# Minibinder mutations against an L,D-TPase catalytic domain-containing protein

Our target is an L,D-TPase catalytic domain-containing protein from the PVC group.

Target sequence: MELVTAQNQLKTNMVLKVGDRLKVLKAPFSIEVSKGSNELVVRLDGRFFKRYPVATGKDNKTPMGTFVVTDRIKEPTWWKDNKPIAYGHPDNILGTRWLAIKATGNTPDVKGYGIHGTWDNASIGTAASAGCVRMRNPDVEEVFTLIPIGTAVTITE

Starting binder: QDYSLEDGLSKEELQYIIKALAANSRETVADIRRAEAEAAAEAAKGSGKKNKKEIKKLEAKIQRSAKEAQRDMALLAELFSRLQAQ

Predicted complex (target, then binder):
């Protein structure tokens, strides 16, 4: 038992040290959101990696353009009208993960948008949100694990 | 037609995924340490009903984060083994 445990810990330490020493590269992942199909596509080095169903904004409220991921929060507090709604509260709409996005390039600067989870899986595949991109919790957890700050996000029709 | 982590990933793709998982694992470990410190600070304030309830919340968060850390480390070891086999 201890020999196997020590060997596993040694392997884990080696992997973490290698990850720490890798040069910071430009983010090879990218995210594409289609409002017309209510889908989010992750690409790795420009190649298709995985597709997820999403909900986008009702009445075309999800902005189009180019964005970058600026923050990643597990078990997020939802700040509604300057009031905090704790993770776990039934009124918290953010699900298990929050990925904040900020406009880049010629995209008009908008605030408060992001990609997040949900407890309302029935809305997935529809234009039902107030503007953010909504994902099933297992799906956003996978995306969150892979997607670092600085990842490019493109939102199109 | 999902492409999973087990489907024909190149060395370069594996390296990027390993980097992402390593960063996520460090965040999870930091979350555990922060929650442990908060629980210790809360216990030092007293033993009232509110203190016990807050400590229970922090312990639940530690348990969830520990499970995530174990899963991430196991996945990292697997991916590193695949990288070395190429």
């Amino acid at each position: 038992m201890e020999l196997v445990t020590a060997q596993n810990q040694l392997k884990t330490n080696m992997v973490l040290k290698v990850g720490d020493r890798l040069k910071v590269l430009k983010a090879p992942f990218s995210i594409e959101v289609s409002k017309g199909s209510n889908e989010l596509v992750v690409r790795l080095d420009g190649r298709f990696f995985k597709r997820y169903p999403v909900a986008t904004g009702k009445d075309n409220k999800t902005p189009m353009g180019t964005f970058v991921v600026t923050d990643r929060i597990k078990e997020p507090t939802w700040w509604k009208d300057n009031k905090p709604i704790a993770y776990g509260h039934p009124d918290n709409i953010l699900g298990t993960r929050w990925l904040a996005i900020k406009a880049t390039g010629n995209t008009p600067d908008v605030k408060g948008y992001g990609i997040h989870g949900t407890w309302d899986n029935a809305s997935i595949g529809t234009a039902a949100s107030a503007g953010c991109v909504r994902m099933r919790n297992p799906d956003v957890e996978e995306v969150f694990t892979l997607i670092p700050i600085g990842t490019a996000v493109t939102i199109t029709e | 037609q999902d492409y999973s982590l087990e489907d024909g990933l190149s060395k370069e793709e594996l390296q990027y995924i390993i980097k992402a998982l390593a960063a996520n694992s460090r965040e999870t470990v930091a979350d555990i340490r922060r929650a442990e410190a908060e629980a210790a600070a809360e216990a030092a304030k007293g033993s009232g009903k509110k203190n016990k309830k807050e400590i229970k919340k922090l312990e639940a968060k530690i348990q969830r984060s520990a499970k995530e850390a174990q899963r991430d480390m196991a996945l990292l070891a697997e991916l590193f083994s695949r990288l070395q086999a190429q």

All the structures and binding outcomes here are computed, and none has been measured.

## E13M and L21D

We begin with E13M and L21D, both in the binder's first helix. Binding-wise, this design is predicted to be impaired relative to the start, which remains our baseline. E13 originally rests against target L44 and forms a salt bridge with target R47, while L21 only grazes target T145. Methionine gives up that charge pairing, and aspartate is costly to shield from water. Either could hurt, but we have no reliable pose to check.

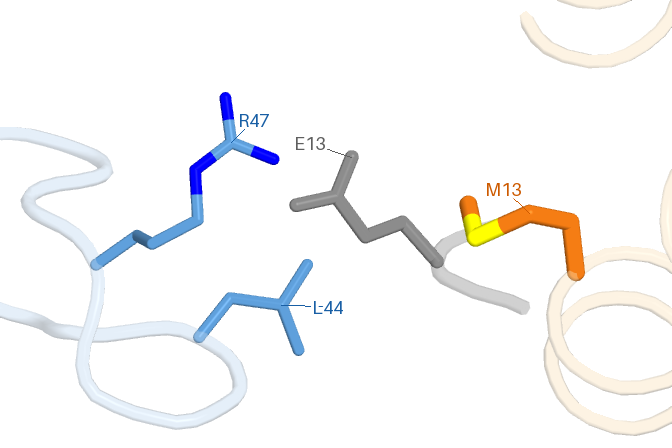
E13M laid onto the earlier pose, with the old side chain gray, the new one orange, and target L44 and R47 blue. Dashes in these pictures mark polar contacts in a single prediction; the text counts only contacts that most of the models share.

## D2G and E27T

D2G with E27T may render the binder less potent than the baseline, according to the prediction. Glycine removes the side chain that lies against target K50, and threonine cannot reproduce E27's salt bridge with target R72. The variant's placement is uncertain, and we cannot separate the two effects. We keep neither mutation.

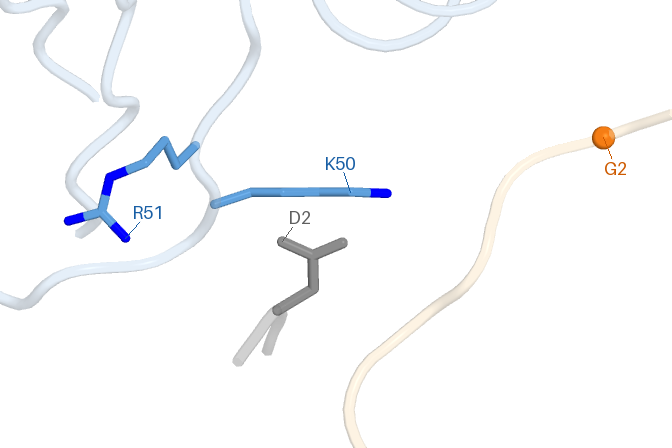
D2G laid onto the earlier pose, beside target K50 and R51.

## E13L and Y16V

The design carrying E13L and Y16V behaves, in the modelling, as a severely compromised binder. In the baseline, Y16 spreads its ring across target L25, P28 and L44. Valine is probably too small to cover that nonpolar patch, and leucine at 13 has no charge to offer target R47. No dependable pose emerges, and the baseline stands.

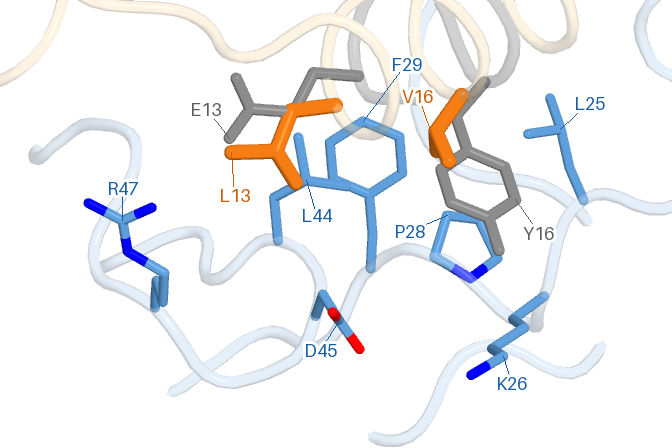
Y16V and E13L, with target L25, P28, L44 and R47 among the surrounding residues.

## D2R and L76E

After D2R and L76E, the modelled interface is plausibly far less stable. Arginine puts a positive charge where D2 meets target K50, which could be repulsive. L76 has no consistent target contact, so any harm from glutamate may come through the binder's own fold. Without a trustworthy pose these remain guesses, and we drop the pair.

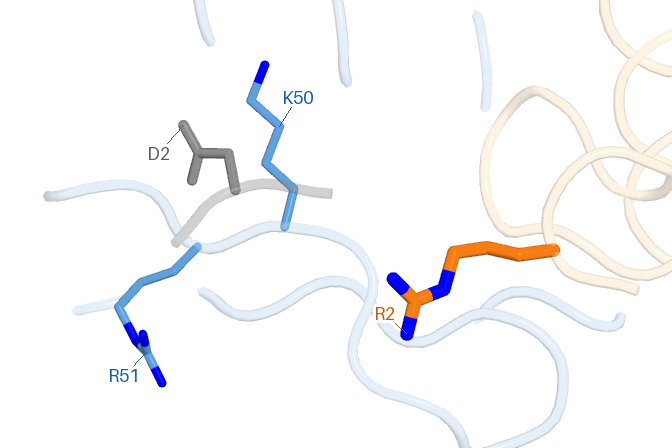
D2R laid onto the earlier pose, near target K50 and R51.

## L5Y and A66M

As a result of L5Y and A66M, predicted affinity increases. In the binder's opening loop, tyrosine preserves leucine's contact with target F49 and also reaches target E142, making a hydrogen bond. In the second helix, M66 meets target N8 and K11, where alanine has no lasting partner. The binder also shifts, bringing its I18, V29 and E59 against target L22, T12 and M1, respectively. We cannot credit either mutation alone, and both enter the baseline.

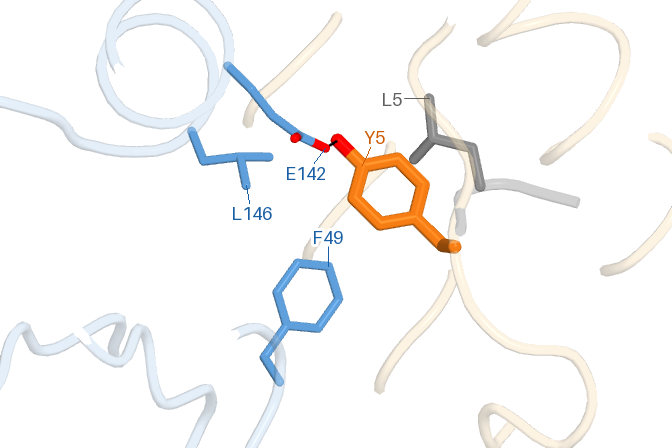
L5Y with target F49, E142 and L146.

## L21S and E27H

In silico, L21S with E27H should sharply lower affinity. L21 has only a glancing contact with target T145, whereas E27 pairs with target R72. Histidine, being mostly neutral, is a poor electrostatic substitute for glutamate. Still, the variant cannot be placed with confidence, so the cause stays open. We leave both mutations behind.

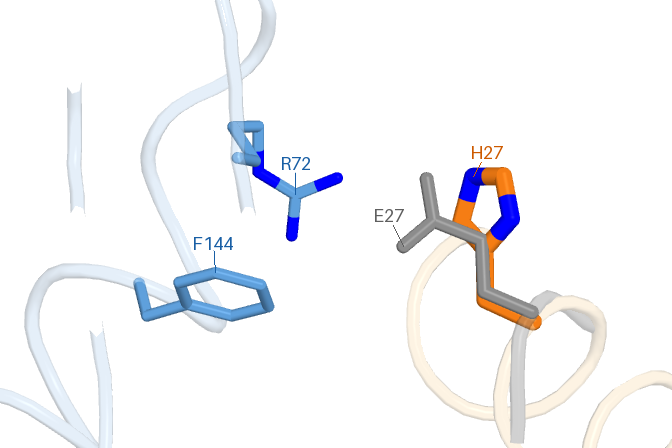
E27H laid onto the earlier pose, with target R72 and F144.

## E6L

For binding, the E6L design is predicted to be greatly improved. Glutamate at this loop position makes no sustained target contact, but leucine settles against target F49. Covering more of that aromatic ring with a nonpolar side chain plausibly explains the gain.

The pose moves too. Binder Y5 meets target K50, and binder R71 approaches the similarly charged target R97. Binder Y3 and I18 leave target E142 and L22, and binder N24 loses its hydrogen bond to target R72. We carry E6L forward.

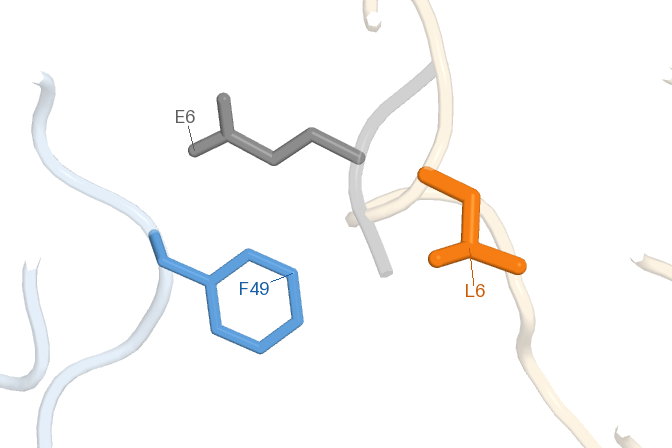
E6L beside target F49, with the old binder laid onto the new pose.

## L21V

L21V is expected to make the binder more potent than the baseline. Where leucine only brushes target T145, valine sits against it, and binder N24 gains a hydrogen bond to the same threonine. My reading is that a shorter side chain lets this stretch of helix fit better. V21 joins the baseline.

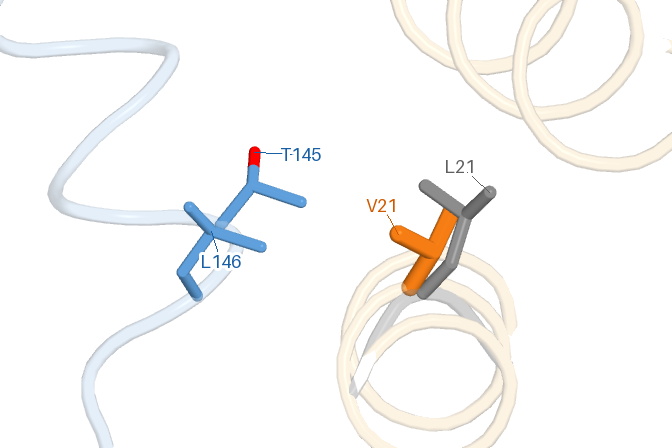
L21V with target T145 and L146.

## V21S

The V21S design is computed to bind about as well as the baseline. Serine hardly reaches target T145, and the pose shifts. Binder I17 trades target L44 for L146, binder A20 leaves L146, and binder E27 loses its salt bridge with target R72. This suggests that shortness matters more at 21 than valine's packing, and that the salt bridge is dispensable in this pose. We stay with valine.

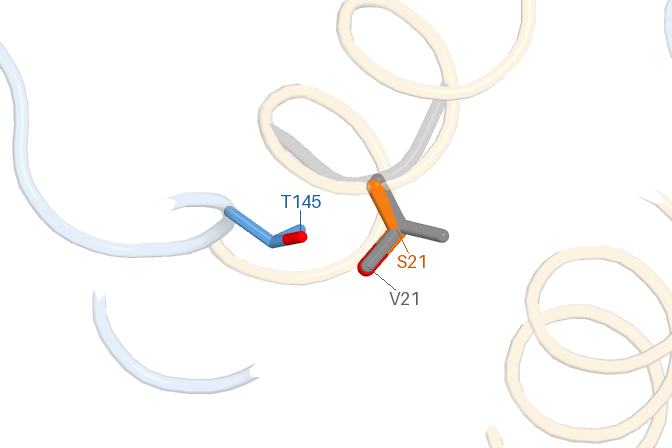
V21S beside target T145, with the old binder laid onto the new pose.

## E68D

With E68D, in the second helix, the predicted interface is plausibly more stable. Glutamate forms salt bridges with target K74 and R97. The shorter aspartate keeps only R97 and sits near the negative charge of target E141, so the local contacts do not explain the gain. The binder does shift, restoring the hydrogen bond from its N24 to target R72, which may help. D68 goes into the baseline.

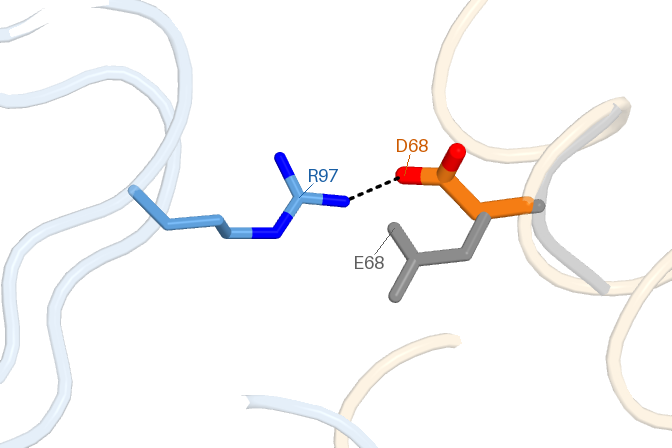
E68D beside target R97, with the old binder laid onto the new pose.

## M73Q

Following M73Q, predicted affinity roughly holds. Methionine in the second helix leans on target L3, while the more polar glutamine finds no regular partner as the pose changes. That contact apparently contributes little. The baseline retains methionine.

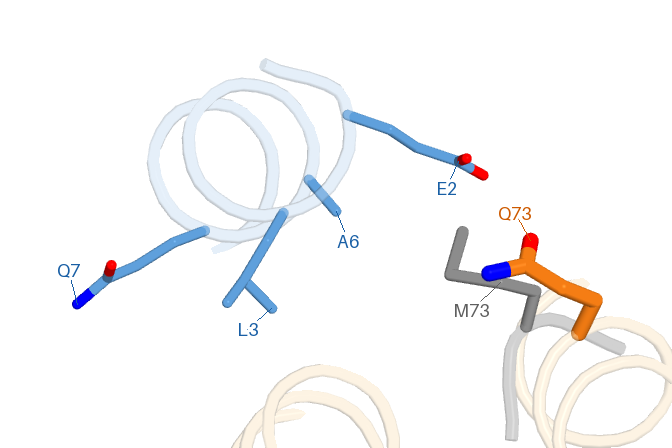
M73Q with target E2, L3, A6 and Q7.

## V21I and N24G

By computation, V21I with N24G should lower affinity. In a shifted pose, isoleucine touches target L146 as well as T145, but glycine gives up N24's hydrogen bond to target R72 and its packing against T145. Glycine also tends to destabilize helices. I suspect N24G, although the longer side chain at 21 could share the blame. Neither is kept.

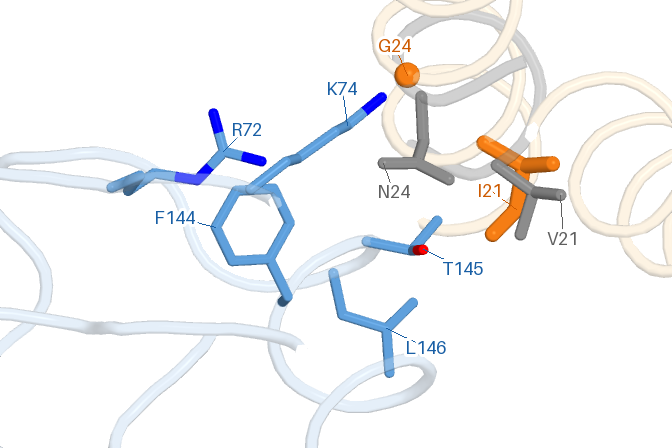
N24G and V21I with target R72, K74, F144, T145 and L146.

## V21N

In binding terms, the V21N design is predicted to be badly impaired. The binder moves, and asparagine only skims target T145, where valine packs. Serine loses that packing too and is tolerated, so we need another explanation. Perhaps the longer amide is hard to accommodate without a hydrogen-bond partner. Valine stays.

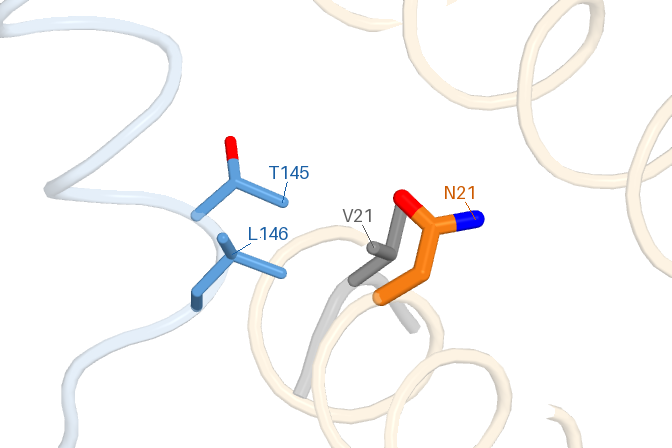
V21N with target T145 and L146.

## V21H and T28E

V21H with T28E may leave the binder far less potent, the prediction says. Histidine still contacts target T145, and position 28 exchanges a hydrogen bond with target K74 for a salt bridge. Those contacts alone do not account for the drop. The pose shifts, possibly to make room for the histidine ring, but neither mutation is tested alone. The baseline is unchanged.

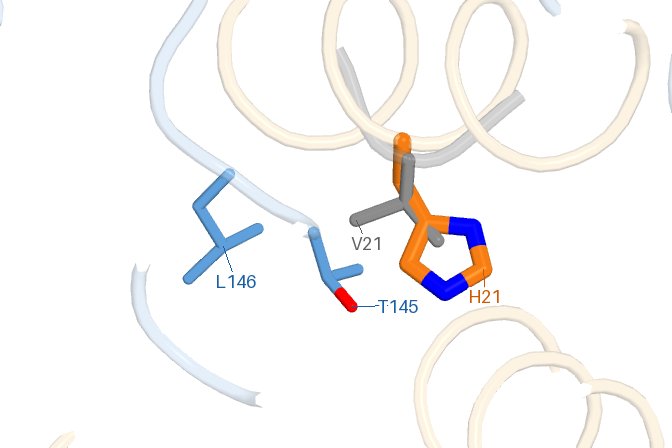
V21H near target T145 and L146, with the old binder laid onto the new pose.

## V29I

The V29I design is modelled as roughly equivalent to the baseline. In the current baseline, V29 in the first helix has no persistent target contact. Isoleucine, in a shifted pose, just grazes target L10, probably burying too little surface to matter. We keep valine.

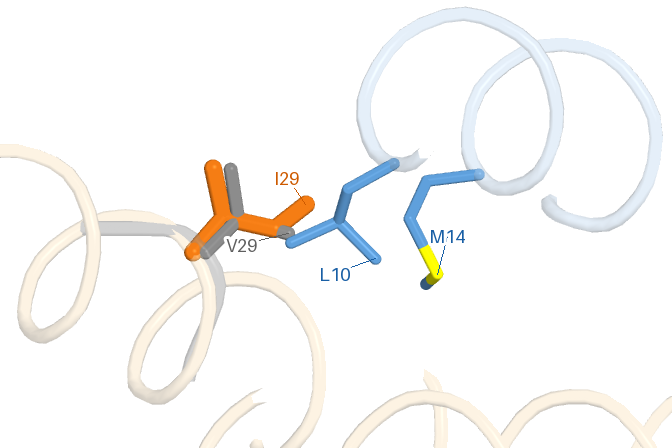
V29I near target L10 and M14, with the old binder laid onto the new pose.

## A20N

After A20N, the computed interface is plausibly more stable. Alanine simply rests on target L146, whereas asparagine hydrogen-bonds to that residue's backbone and lies against target P148. Binder Y16 also gains a hydrogen bond to the backbone of target F29, while binder I17 leaves target L44. The amide probably suits this nonpolar neighbourhood because the backbone gives it a polar partner. We adopt A20N.

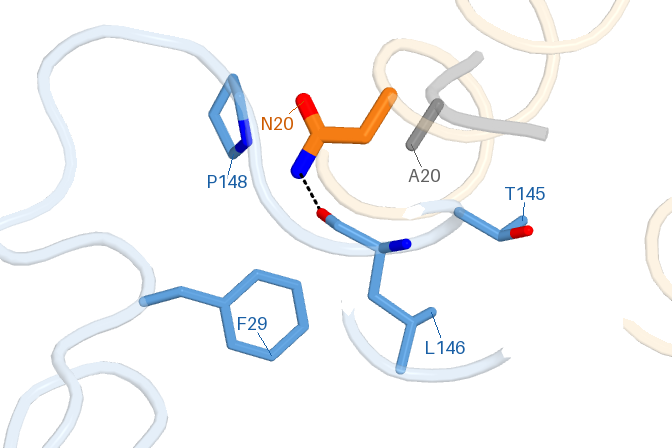
A20N with target F29, T145, L146 and P148.

## What this target wants from a binder

The best design overall combines L5Y, E6L, A20N, L21V, A66M and E68D, and is predicted to bind far better than the start, with a confidently modelled interface.

Final binder: QDYSYLDGLSKEELQYIIKNVAANSRETVADIRRAEAEAAAEAAKGSGKKNKKEIKKLEAKIQRSMKDAQRDMALLAELFSRLQAQ

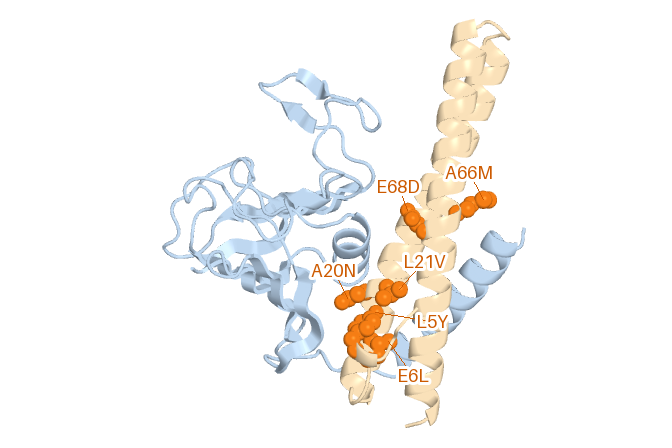
The whole final complex, with the target pale blue, the binder pale orange, and side chains that differ from the start as orange spheres.

The predictions favor aromatic and aliphatic side chains around target F49, supplied by binder Y5, L6, L9 and I17. Beside them, binder Y16 provides a broad ring over target L25, P28, F29 and L44.

Further along the first helix, they favor asparagine at binder 20 for the backbone of target L146, and a short residue, valine or serine, at 21 beside target T145. Binder N24 hydrogen-bonds to target R72 and T145, and binder T28 to target K74. Complementary charges complete the interface: binder E27, R64, D68 and R71 pair with target R72, E75, R97 and E141, respectively, although extra salt bridges do not guarantee better predicted binding.

The clearest things to avoid are glutamate at binder 6 and asparagine or leucine at 21. Shrinking Y16, putting glycine at 24 or histidine at 21, and replacing E13 or E27 also look risky, but those warnings come only from paired mutations.